Engineer: The target is a polymerase nucleotidyl transferase domain-containing protein from Burkholderiaceae, possibly just one domain of it. The site spans helices and neighbouring loops, and the binder is a nanobody.

Target sequence: MRPSEALARHRVEVLRILDAAGVQSVRVFGSVARGEDTEESDLDLWIDAPPGFTLLDLGRLIADLKELLGVPVDIGTGFRTQRIADDVARDAKPLRVWLASMADGEGNAT

Starting nanobody: QVQLVESGGGLVQPGRSLRLSCAASGYISGRSYRAWYRQAPGKQRELVASITGYGSTNYADSVKGRFTISRDNGKNTVYLQMNSLKPEDTAVYYCNVGGGEYWGQGTQVTVSS

Predicted starting complex, target first:
């Protein structure tokens, strides 16, 4: 299953997990945001981590999302490299906006 | 809309304790990120304590060992236990939910002899 299809199928549970973690400004980027994802693609998310959010919390969030979605998940929480920062600036879309476009039945999910 | 109701502020003598409460309603999860900030007159708002959705806590150096953040997910409420209060703790205390997205109106804490 492509990450875009998994994300759209599980939108309610994805948003619940993210809200429970307390992360800010969740954005999708990379191949999913560009509409180019394949069954071999990762789900790329970018978040603004709130004060006190740890690497352990990030790992738990990644694990929870991976278990729910059944696809590899990568989450950026700052500028780890210049290339990731550039990709986010160019391609990133707010997750809630991206999910709303999928709920309108635009081509990808049932 | 999320609504936040802060309570527990007041006037107390140095060395005494207060417990602040922040009850949240609306569309917010009971396990979401919660924080307490404070703002003294003429100063910028500063982080006092936070608790993540996974239970990780963080404290400003000035309050470590004296203040404790906790939550009751059943009541969708976050607490700040403030022990050994000092005049420097005098401020308006604000509840924050969602990592900056939702703010309460604040509750005044005054520590004075």
């Amino acid at each position: 299953m492509r990450p875009s299809e998994a994300l759209a199928r599980h939108r309610v549970e994805v948003l619940r997990i993210l809200d429970a973690a307390g992360v800010q400004s969740v954005r999708v980027f990379g191949s999913v945001a560009r509409g180019e994802d394949t069954e071999e693609s990762d789900l790329d998310l970018w978040i603004d981590a709130p004060p006190g959010f740890t690497l352990l919390d990030l790992g738990r969030l990644i694990a929870d999302l991976k278990e729910l979605l059944g696809v590899p998940v990568d989450i950026g929480t700052g500028f780890r490299t210049q290339r990731i920062a550039d990709d986010v600036a160019r391609d990133a879309k707010p997750l809630r906006v991206w999910l709303a476009s999928m709920a309108d039945g635009e081509g990808n999910a049932t | 809309q999320v609504q936040l109701v802060e309570s527990g502020g007041g006037l107390v003598q140095p060395g005494r304790s207060l417990r602040l409460s922040c009850a949240a309603s609306g569309y917010i999860s009971g396990r979401s990120y919660r924080a307490w900030y404070r703002q003294a007159p003429g100063k910028q708002r500063e982080l006092v304590a936070s608790i993540t959705g996974y239970g990780s806590t963080n404290y400003a150096d000035s309050v470590k060992g004296r203040f404790t953040i906790s939550r009751d997910n059943g009541k969708n409420t976050v607490y700040l236990q403030m022990n050994s209060l000092k005049p420097e703790d005098t401020a308006v205390y604000y509840c924050n939910v969602g990592g900056g997205e939702y703010w309460g109106q604040g509750t005044q804490v005054t520590v004075s002899s």

How do they meet?

Analyst: These structures, and every verdict on whether a swap strengthens, weakens or maintains binding, come from computation rather than measurement. Numbering is sequential along each chain, not by an antibody scheme.

The binder's Tyr33, in CDR1, lies against target Gly22, Pro50 and Pro51 and hydrogen-bonds to the Pro51 backbone, as does binder Ser50. In CDR2, Thr52 and Ser56 hydrogen-bond to target Asp57, while Tyr54 rests on the same helix. The backbone of Gly99, in CDR3, bonds to target Gln24.

Engineer: How does the mutant S32A+Y54D do?

Analyst: It ranks far worse, with no reliable binding arrangement. Binder Ser32 only brushes target Asp19 and Ala20, but Tyr54 covers Ala21, Asp57, Arg60 and Leu61 and hydrogen-bonds to Arg60 and Asp64. Aspartate gives up that ring and puts negative charge near two target acids, a plausible penalty.

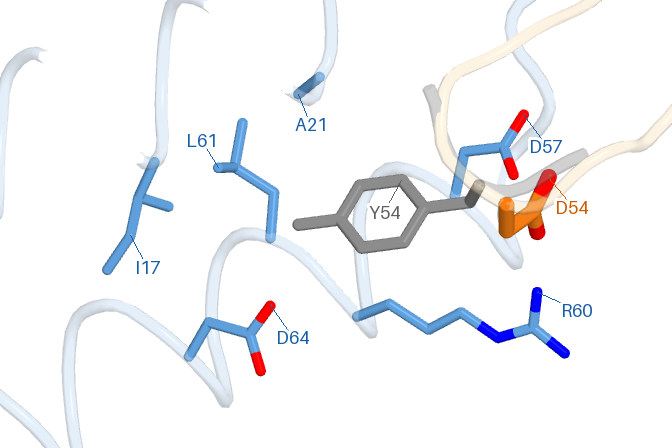
Y54D overlaid on the earlier pose near target Asp57, Arg60, Leu61 and Asp64, with the old side chain gray, the new one orange and target residues blue. These views use one predicted model apiece and draw its polar contacts as dashes; the description keeps to bonds found in a majority of the models.

Engineer: What about Y33H+S56F?

Analyst: Predicted affinity is far lower, and the placement is uncertain. Histidine may not reach the target's Pro51 backbone as tyrosine does, and phenylalanine has no hydroxyl for target Asp57. Either swap could be responsible.

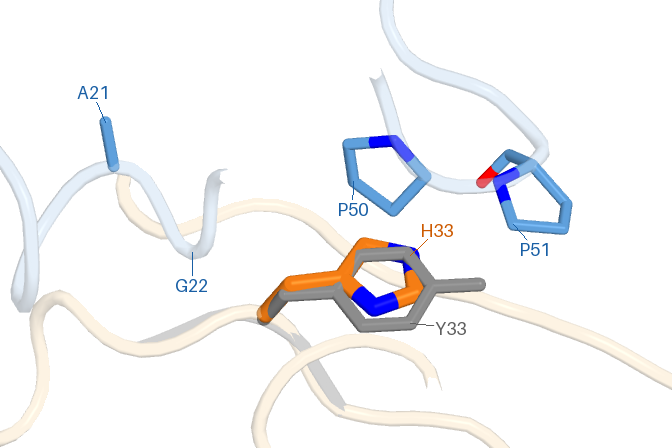
Y33H overlaid on the earlier pose beside target Gly22, Pro50 and Pro51.

Engineer: And S50D+S56G?

Analyst: It is far inferior by the score and has no dependable pose. Both serines hydrogen-bond to the target. Aspartate normally cannot donate to a backbone carbonyl such as Pro51's, and glycine offers Asp57 no side chain.

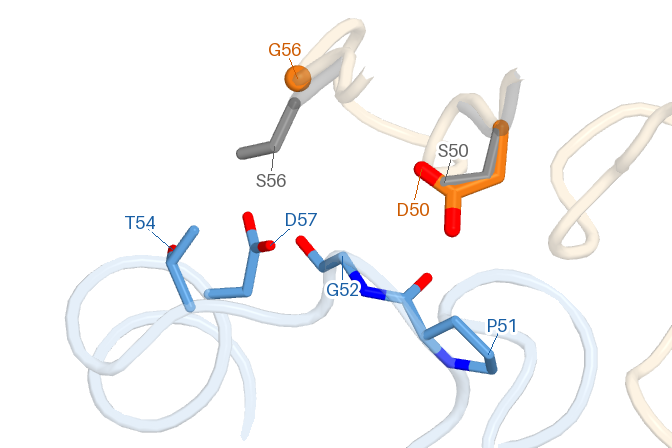
S50D+S56G overlaid on the earlier pose near target Pro51 and Asp57.

Engineer: What happens with T52S+G53I in CDR2?

Analyst: It ranks far better and becomes the running best. Ser52 keeps the hydrogen bond to target Asp57 but loses threonine's close fit against Phe53 and Asp57. Where binder Gly53 only grazes target Ala20 and Ala21, isoleucine nestles against them.

Binder Tyr33 also gains a backbone-to-backbone bond with Ala20, while Tyr54 loses its Ala21 contact and its backbone bond to Arg60. Covering the greasy alanines plausibly outweighs those losses, though neither swap is seen alone.

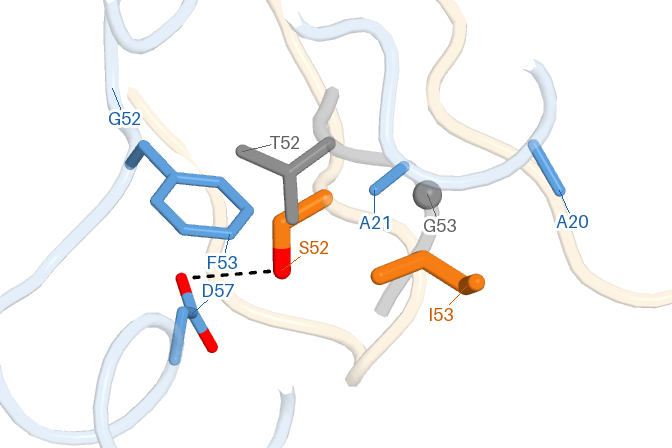
T52S+G53I with target Ala20, Ala21, Phe53 and Asp57.

Engineer: With both swaps carried forward, how is Y33V+S56R?

Analyst: It is predicted to bind far worse, without a trustworthy pose. Valine lacks the reach and hydroxyl that Tyr33 offers the target's prolines. Arginine could in principle pair with target Asp57, but may be too long to replace serine there.

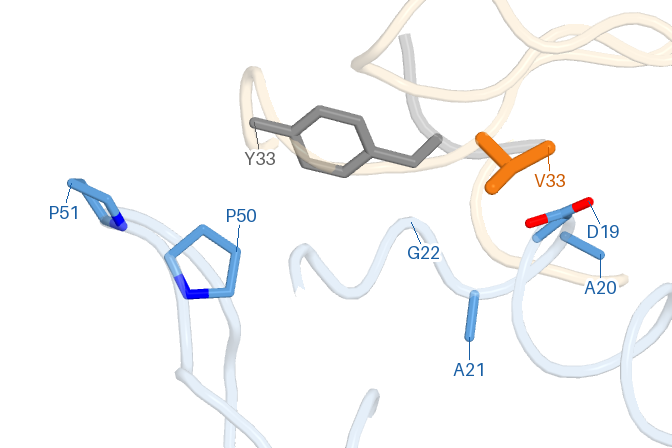
Y33V beside target Ala20, Gly22, Pro50 and Pro51.

Engineer: What does Y27E+Y33N do in CDR1?

Analyst: The pair is predicted to be very harmful, leaving the docking unresolved. Binder Tyr27 leans on target Arg16. Glutamate complements that charge but loses the flat ring, as does Asn33 beside the prolines.

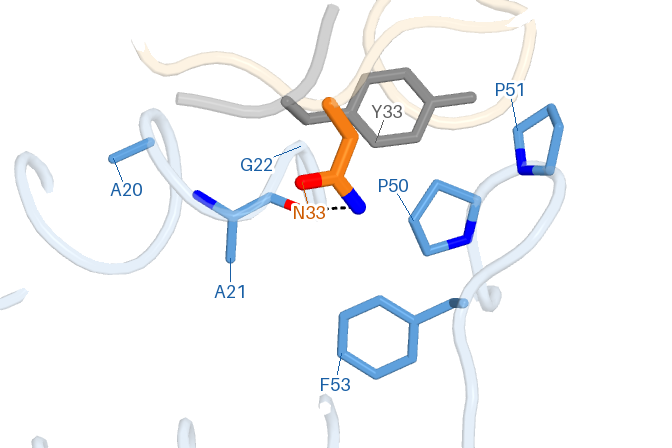
Y33N near target Gly22, Pro50 and Pro51.

Engineer: How about S50T+S52N?

Analyst: This mutant ranks far below the running best, with no convincing pose. The serines bond to the target's Pro51 backbone and Asp57. Both replacements can still donate hydrogen bonds, so the trouble may be bulk or geometry.

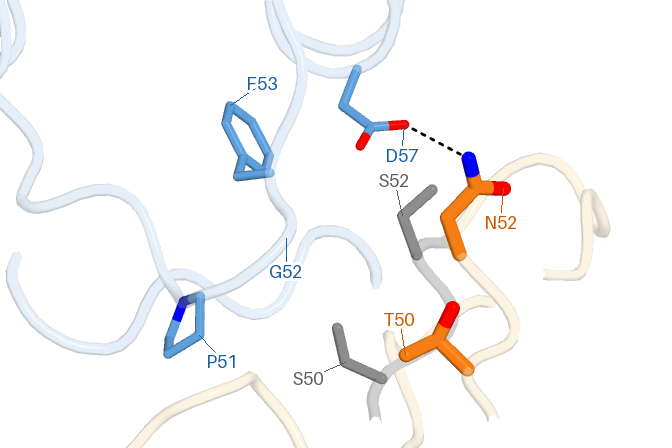
S50T+S52N with target Pro51, Gly52, Phe53 and Asp57.

Engineer: And Y33I+G99S?

Analyst: Predicted affinity drops steeply, and no clear complex emerges. Isoleucine is hydrophobic but cannot make Tyr33's side-chain bond to target Pro51. In the running best, binder Gly99 only skims target Gly22 and Gln24, so serine's part is unclear.

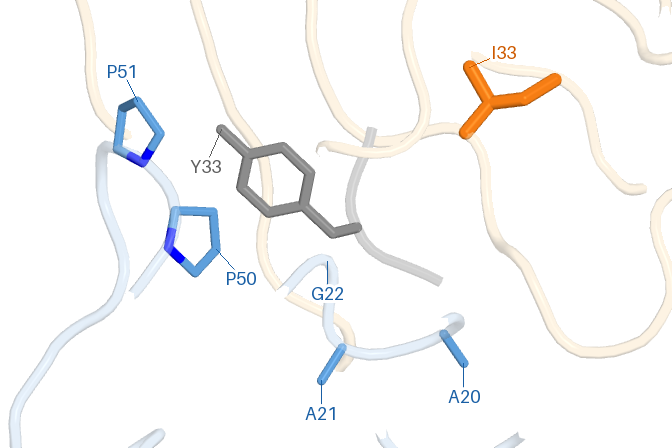
Y33I overlaid on the earlier pose by target Gly22, Pro50 and Pro51.

Engineer: Where does Y33S+S56A land?

Analyst: Far lower in the ranking, with its position on the target unsettled. Ser33 retains a hydroxyl but is probably too short to reach target Pro51. Ala56 removes a hydroxyl that bonds to target Asp57.

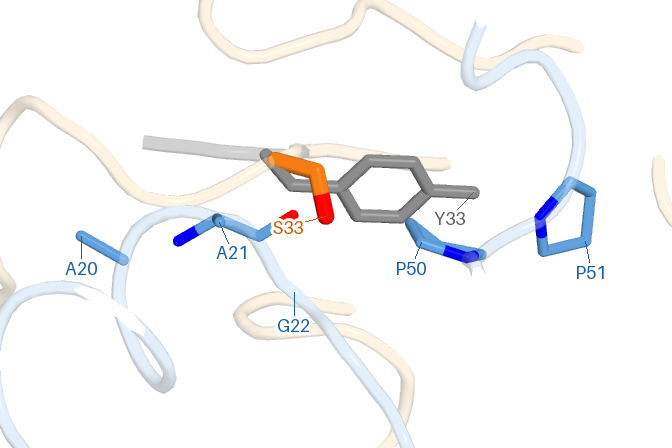
Y33S overlaid on the earlier pose near target Pro50 and Pro51.

Engineer: What about Y33F+E101D?

Analyst: By the score it is far inferior, and the pose is unreliable. Phenylalanine keeps the ring but drops the hydroxyl, presumably the link to target Pro51's backbone. Binder Glu101, in CDR3, has no lasting target contact, though shortening it could affect its loop.

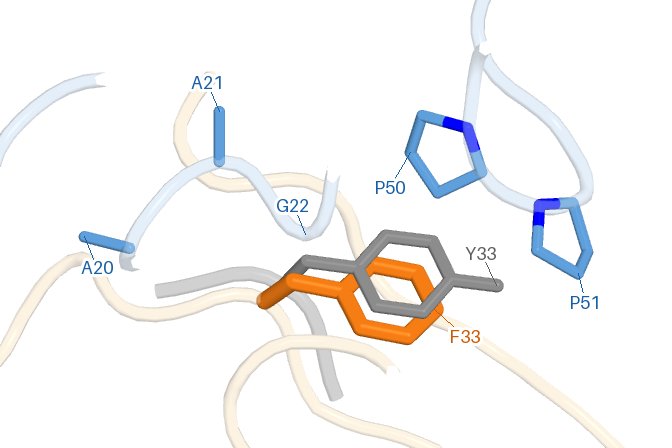
Y33F with target Gly22, Pro50 and Pro51.

Engineer: How does Y33P+S56R fare?

Analyst: It ranks far worse and cannot be placed with confidence. Proline removes both the aromatic ring and the backbone NH, which could disrupt Tyr33's bond with target Ala20. Arginine again displaces the small partner of target Asp57.

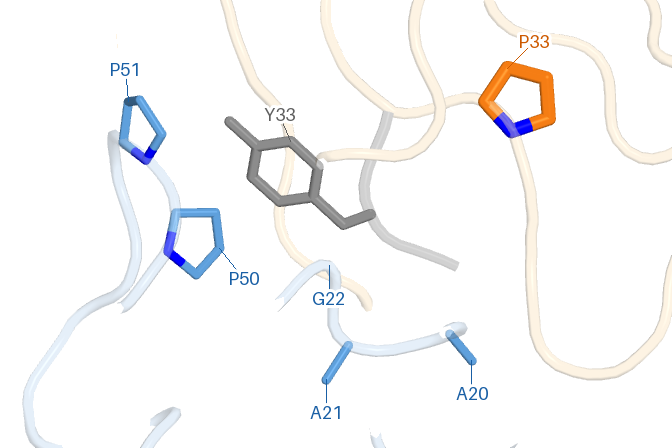
Y33P overlaid on the earlier pose beside target Ala20, Pro50 and Pro51.

Engineer: And R31S+Y33E?

Analyst: Much weaker binding is predicted, with no settled orientation. Binder Arg31 has only glancing contact with target Ala20 and Asp64. The likelier cost is Glu33, which would bring a charge against the target's prolines and backbone carbonyls.

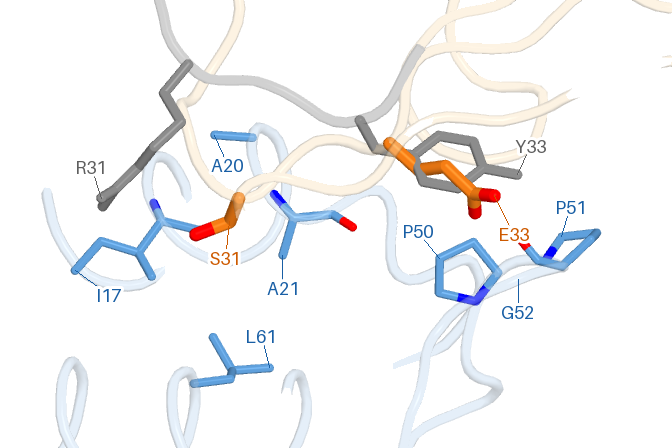
R31S+Y33E overlaid on the earlier pose near target Ala20, Pro50 and Pro51.

Engineer: What comes of Y27G+Y33F?

Analyst: It also ranks far worse, but here the contacts can be read. Binder Phe33 still sits against target Gly22, Pro50 and Pro51 and keeps the backbone bond with Ala20, yet the bond to Pro51 is gone. Gly27 loses tyrosine's contact with target Arg16. So a ring can preserve the packing without preserving the rank, though the two losses cannot be weighed separately.

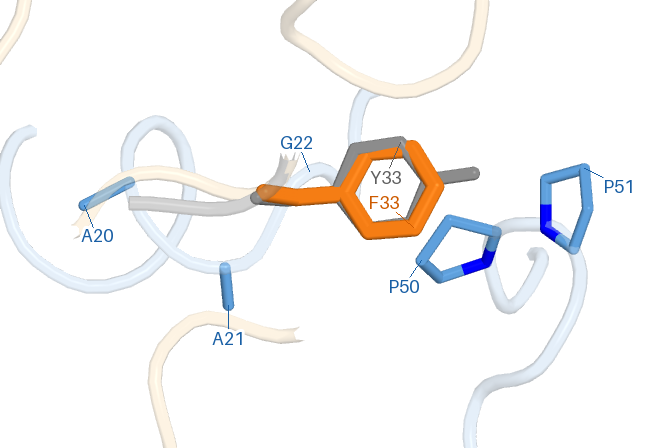
Y33F against target Ala20, Gly22, Pro50 and Pro51.

Engineer: How is Y33P+G99N?

Analyst: Predicted affinity is far lower, and the arrangement is in doubt. Proline again strips away the ring and hydroxyl facing target Pro51. Asparagine adds bulk near target Gln24 and may restrict CDR3.

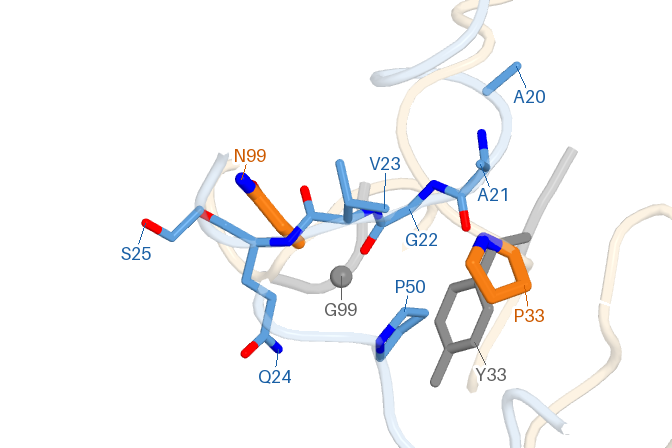
Y33P+G99N overlaid on the earlier pose near target Gly22, Gln24 and Pro50.

Engineer: What about I53V+S56W?

Analyst: These swaps together are predicted to be strongly harmful, yielding no credible pose. Valine would cover less of target Ala20 and Ala21 than isoleucine does. Tryptophan puts a large ring where a small hydroxyl meets target Asp57.

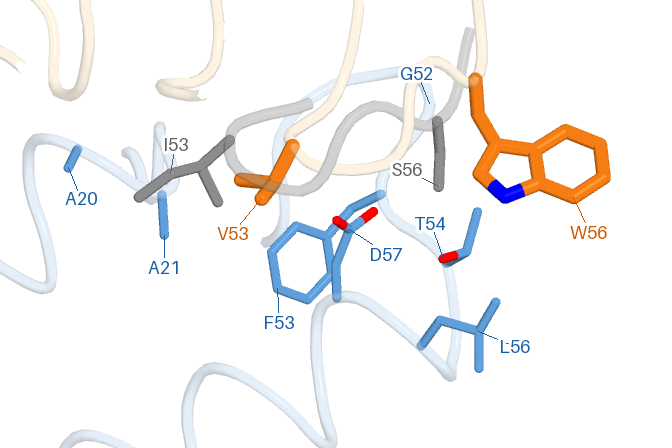
I53V+S56W with target Ala20, Ala21, Thr54 and Asp57.

Engineer: And Y27F+G99W?

Analyst: It falls far behind the running best, with no firm placement. Phenylalanine could presumably still lean on target Arg16, minus the hydroxyl. Tryptophan may crowd target Gly22 and Gln24, but the earlier contacts do not settle the cause.

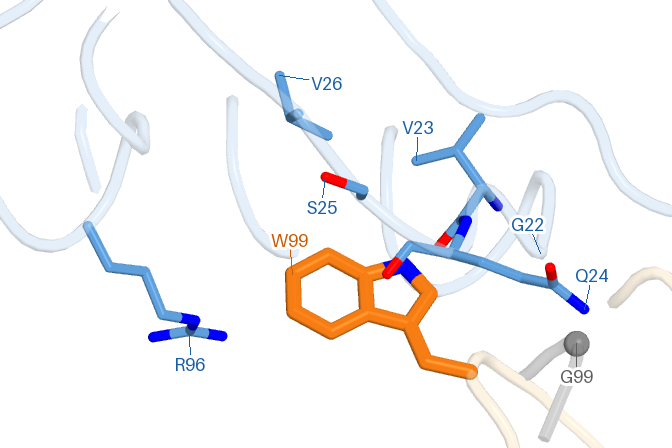
G99W overlaid on the earlier pose near target Gly22, Gln24 and Ser25.

Engineer: How does Y33G+G99S compare?

Analyst: It is far inferior by the score, again without a dependable complex. Glycine leaves no side chain to meet target Pro50 and Pro51. Ser99 replaces a glycine with only faint contacts, and its own effect remains unknown.

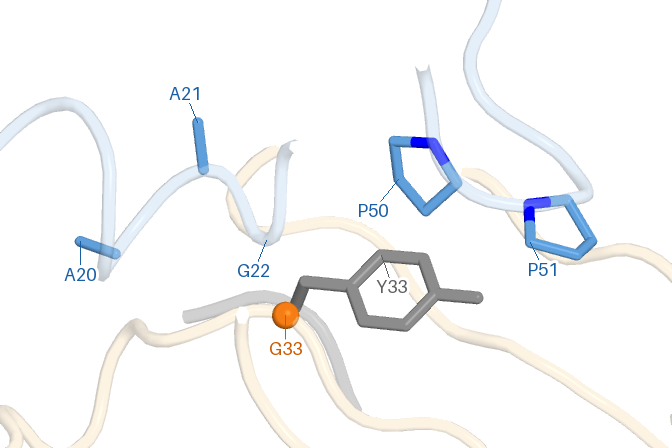
Y33G beside target Gly22, Pro50 and Pro51.

Engineer: What does Y33V+S56N give?

Analyst: The mutant is predicted to bind far worse, and its docking is ambiguous. Asparagine might replace serine's bond to target Asp57, but valine cannot supply Tyr33's ring or hydroxyl. Valine fares poorly alongside arginine too, which casts suspicion on position 33.

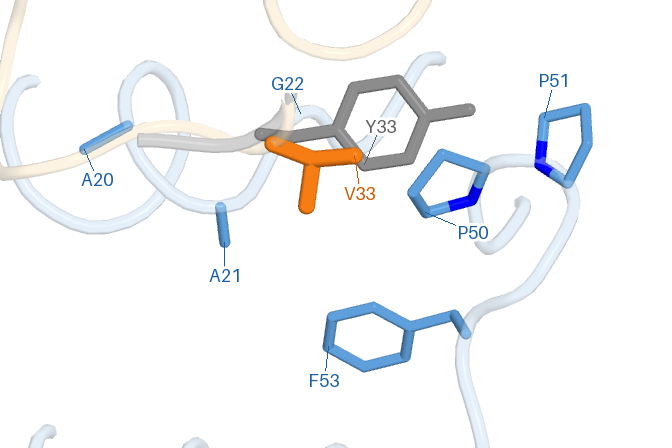
Y33V overlaid on the earlier pose by target Gly22, Pro50 and Pro51.

Engineer: And S52T+S56T?

Analyst: It ranks better and becomes the running best. Both threonines keep the serines' hydrogen bonds to target Asp57, and Thr52 regains its snug contact with target Phe53 and Asp57. The added methyl groups may improve packing or steady the hydroxyls, but the gain belongs to the pair.

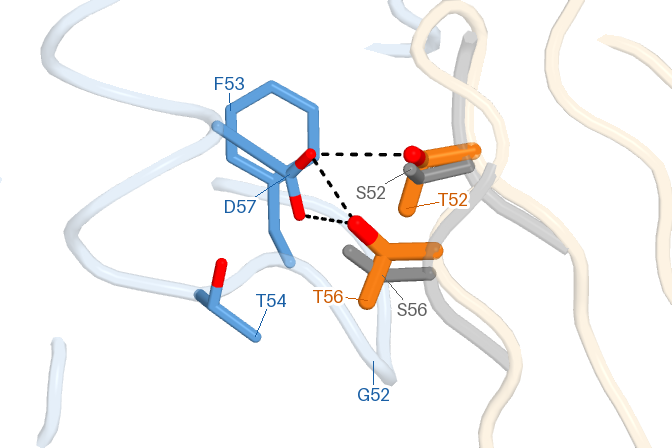
S52T+S56T with target Phe53, Thr54 and Asp57.

Engineer: Which design is best overall?

Analyst: That one. With position 52 back to threonine, it differs from the start by G53I+S56T and ranks far better. Its predicted interface is moderately confident.

Final nanobody: QVQLVESGGGLVQPGRSLRLSCAASGYISGRSYRAWYRQAPGKQRELVASITIYGTTNYADSVKGRFTISRDNGKNTVYLQMNSLKPEDTAVYYCNVGGGEYWGQGTQVTVSS

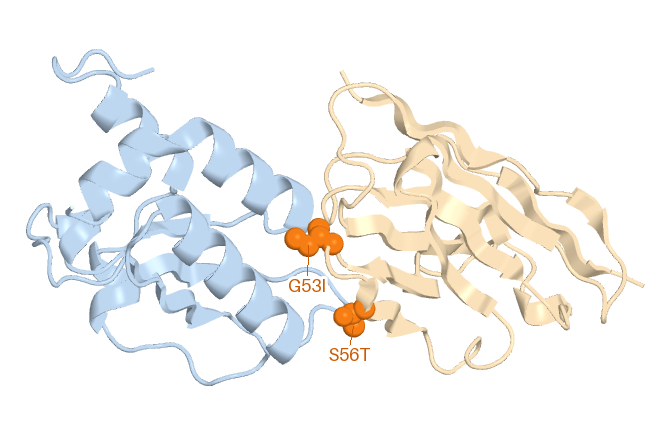
The final complex, with the target pale blue, the binder pale orange and side chains that differ from the start as orange spheres.

Engineer: What does this target want from a binder?

Analyst: The predictions favor tyrosine at binder position 33, with its ring against target Gly22, Pro50 and Pro51, its hydroxyl toward the Pro51 backbone and its own backbone bonded to Ala20. Every mutant replacing it ranks far worse, though each carries a second swap.

They also favor hydrophobic Ile53 over the target's Ala20 and Ala21, and small hydroxyl side chains nearby: Ser50 for the Pro51 backbone, and Thr52 and Thr56 for Asp57. In the final model, binder Tyr54 lies along target Asp57, Arg60, Leu61 and Asp64, bonding to Asp64 and the Leu61 backbone. Binder Tyr27 rests on and bonds to target Arg16, and binder Asn58 meets target Gly52.

On this evidence from paired swaps, avoid replacing those tyrosines, putting acids at 50 or 54, making 56 bulky or removing its hydroxyl, and enlarging Gly99.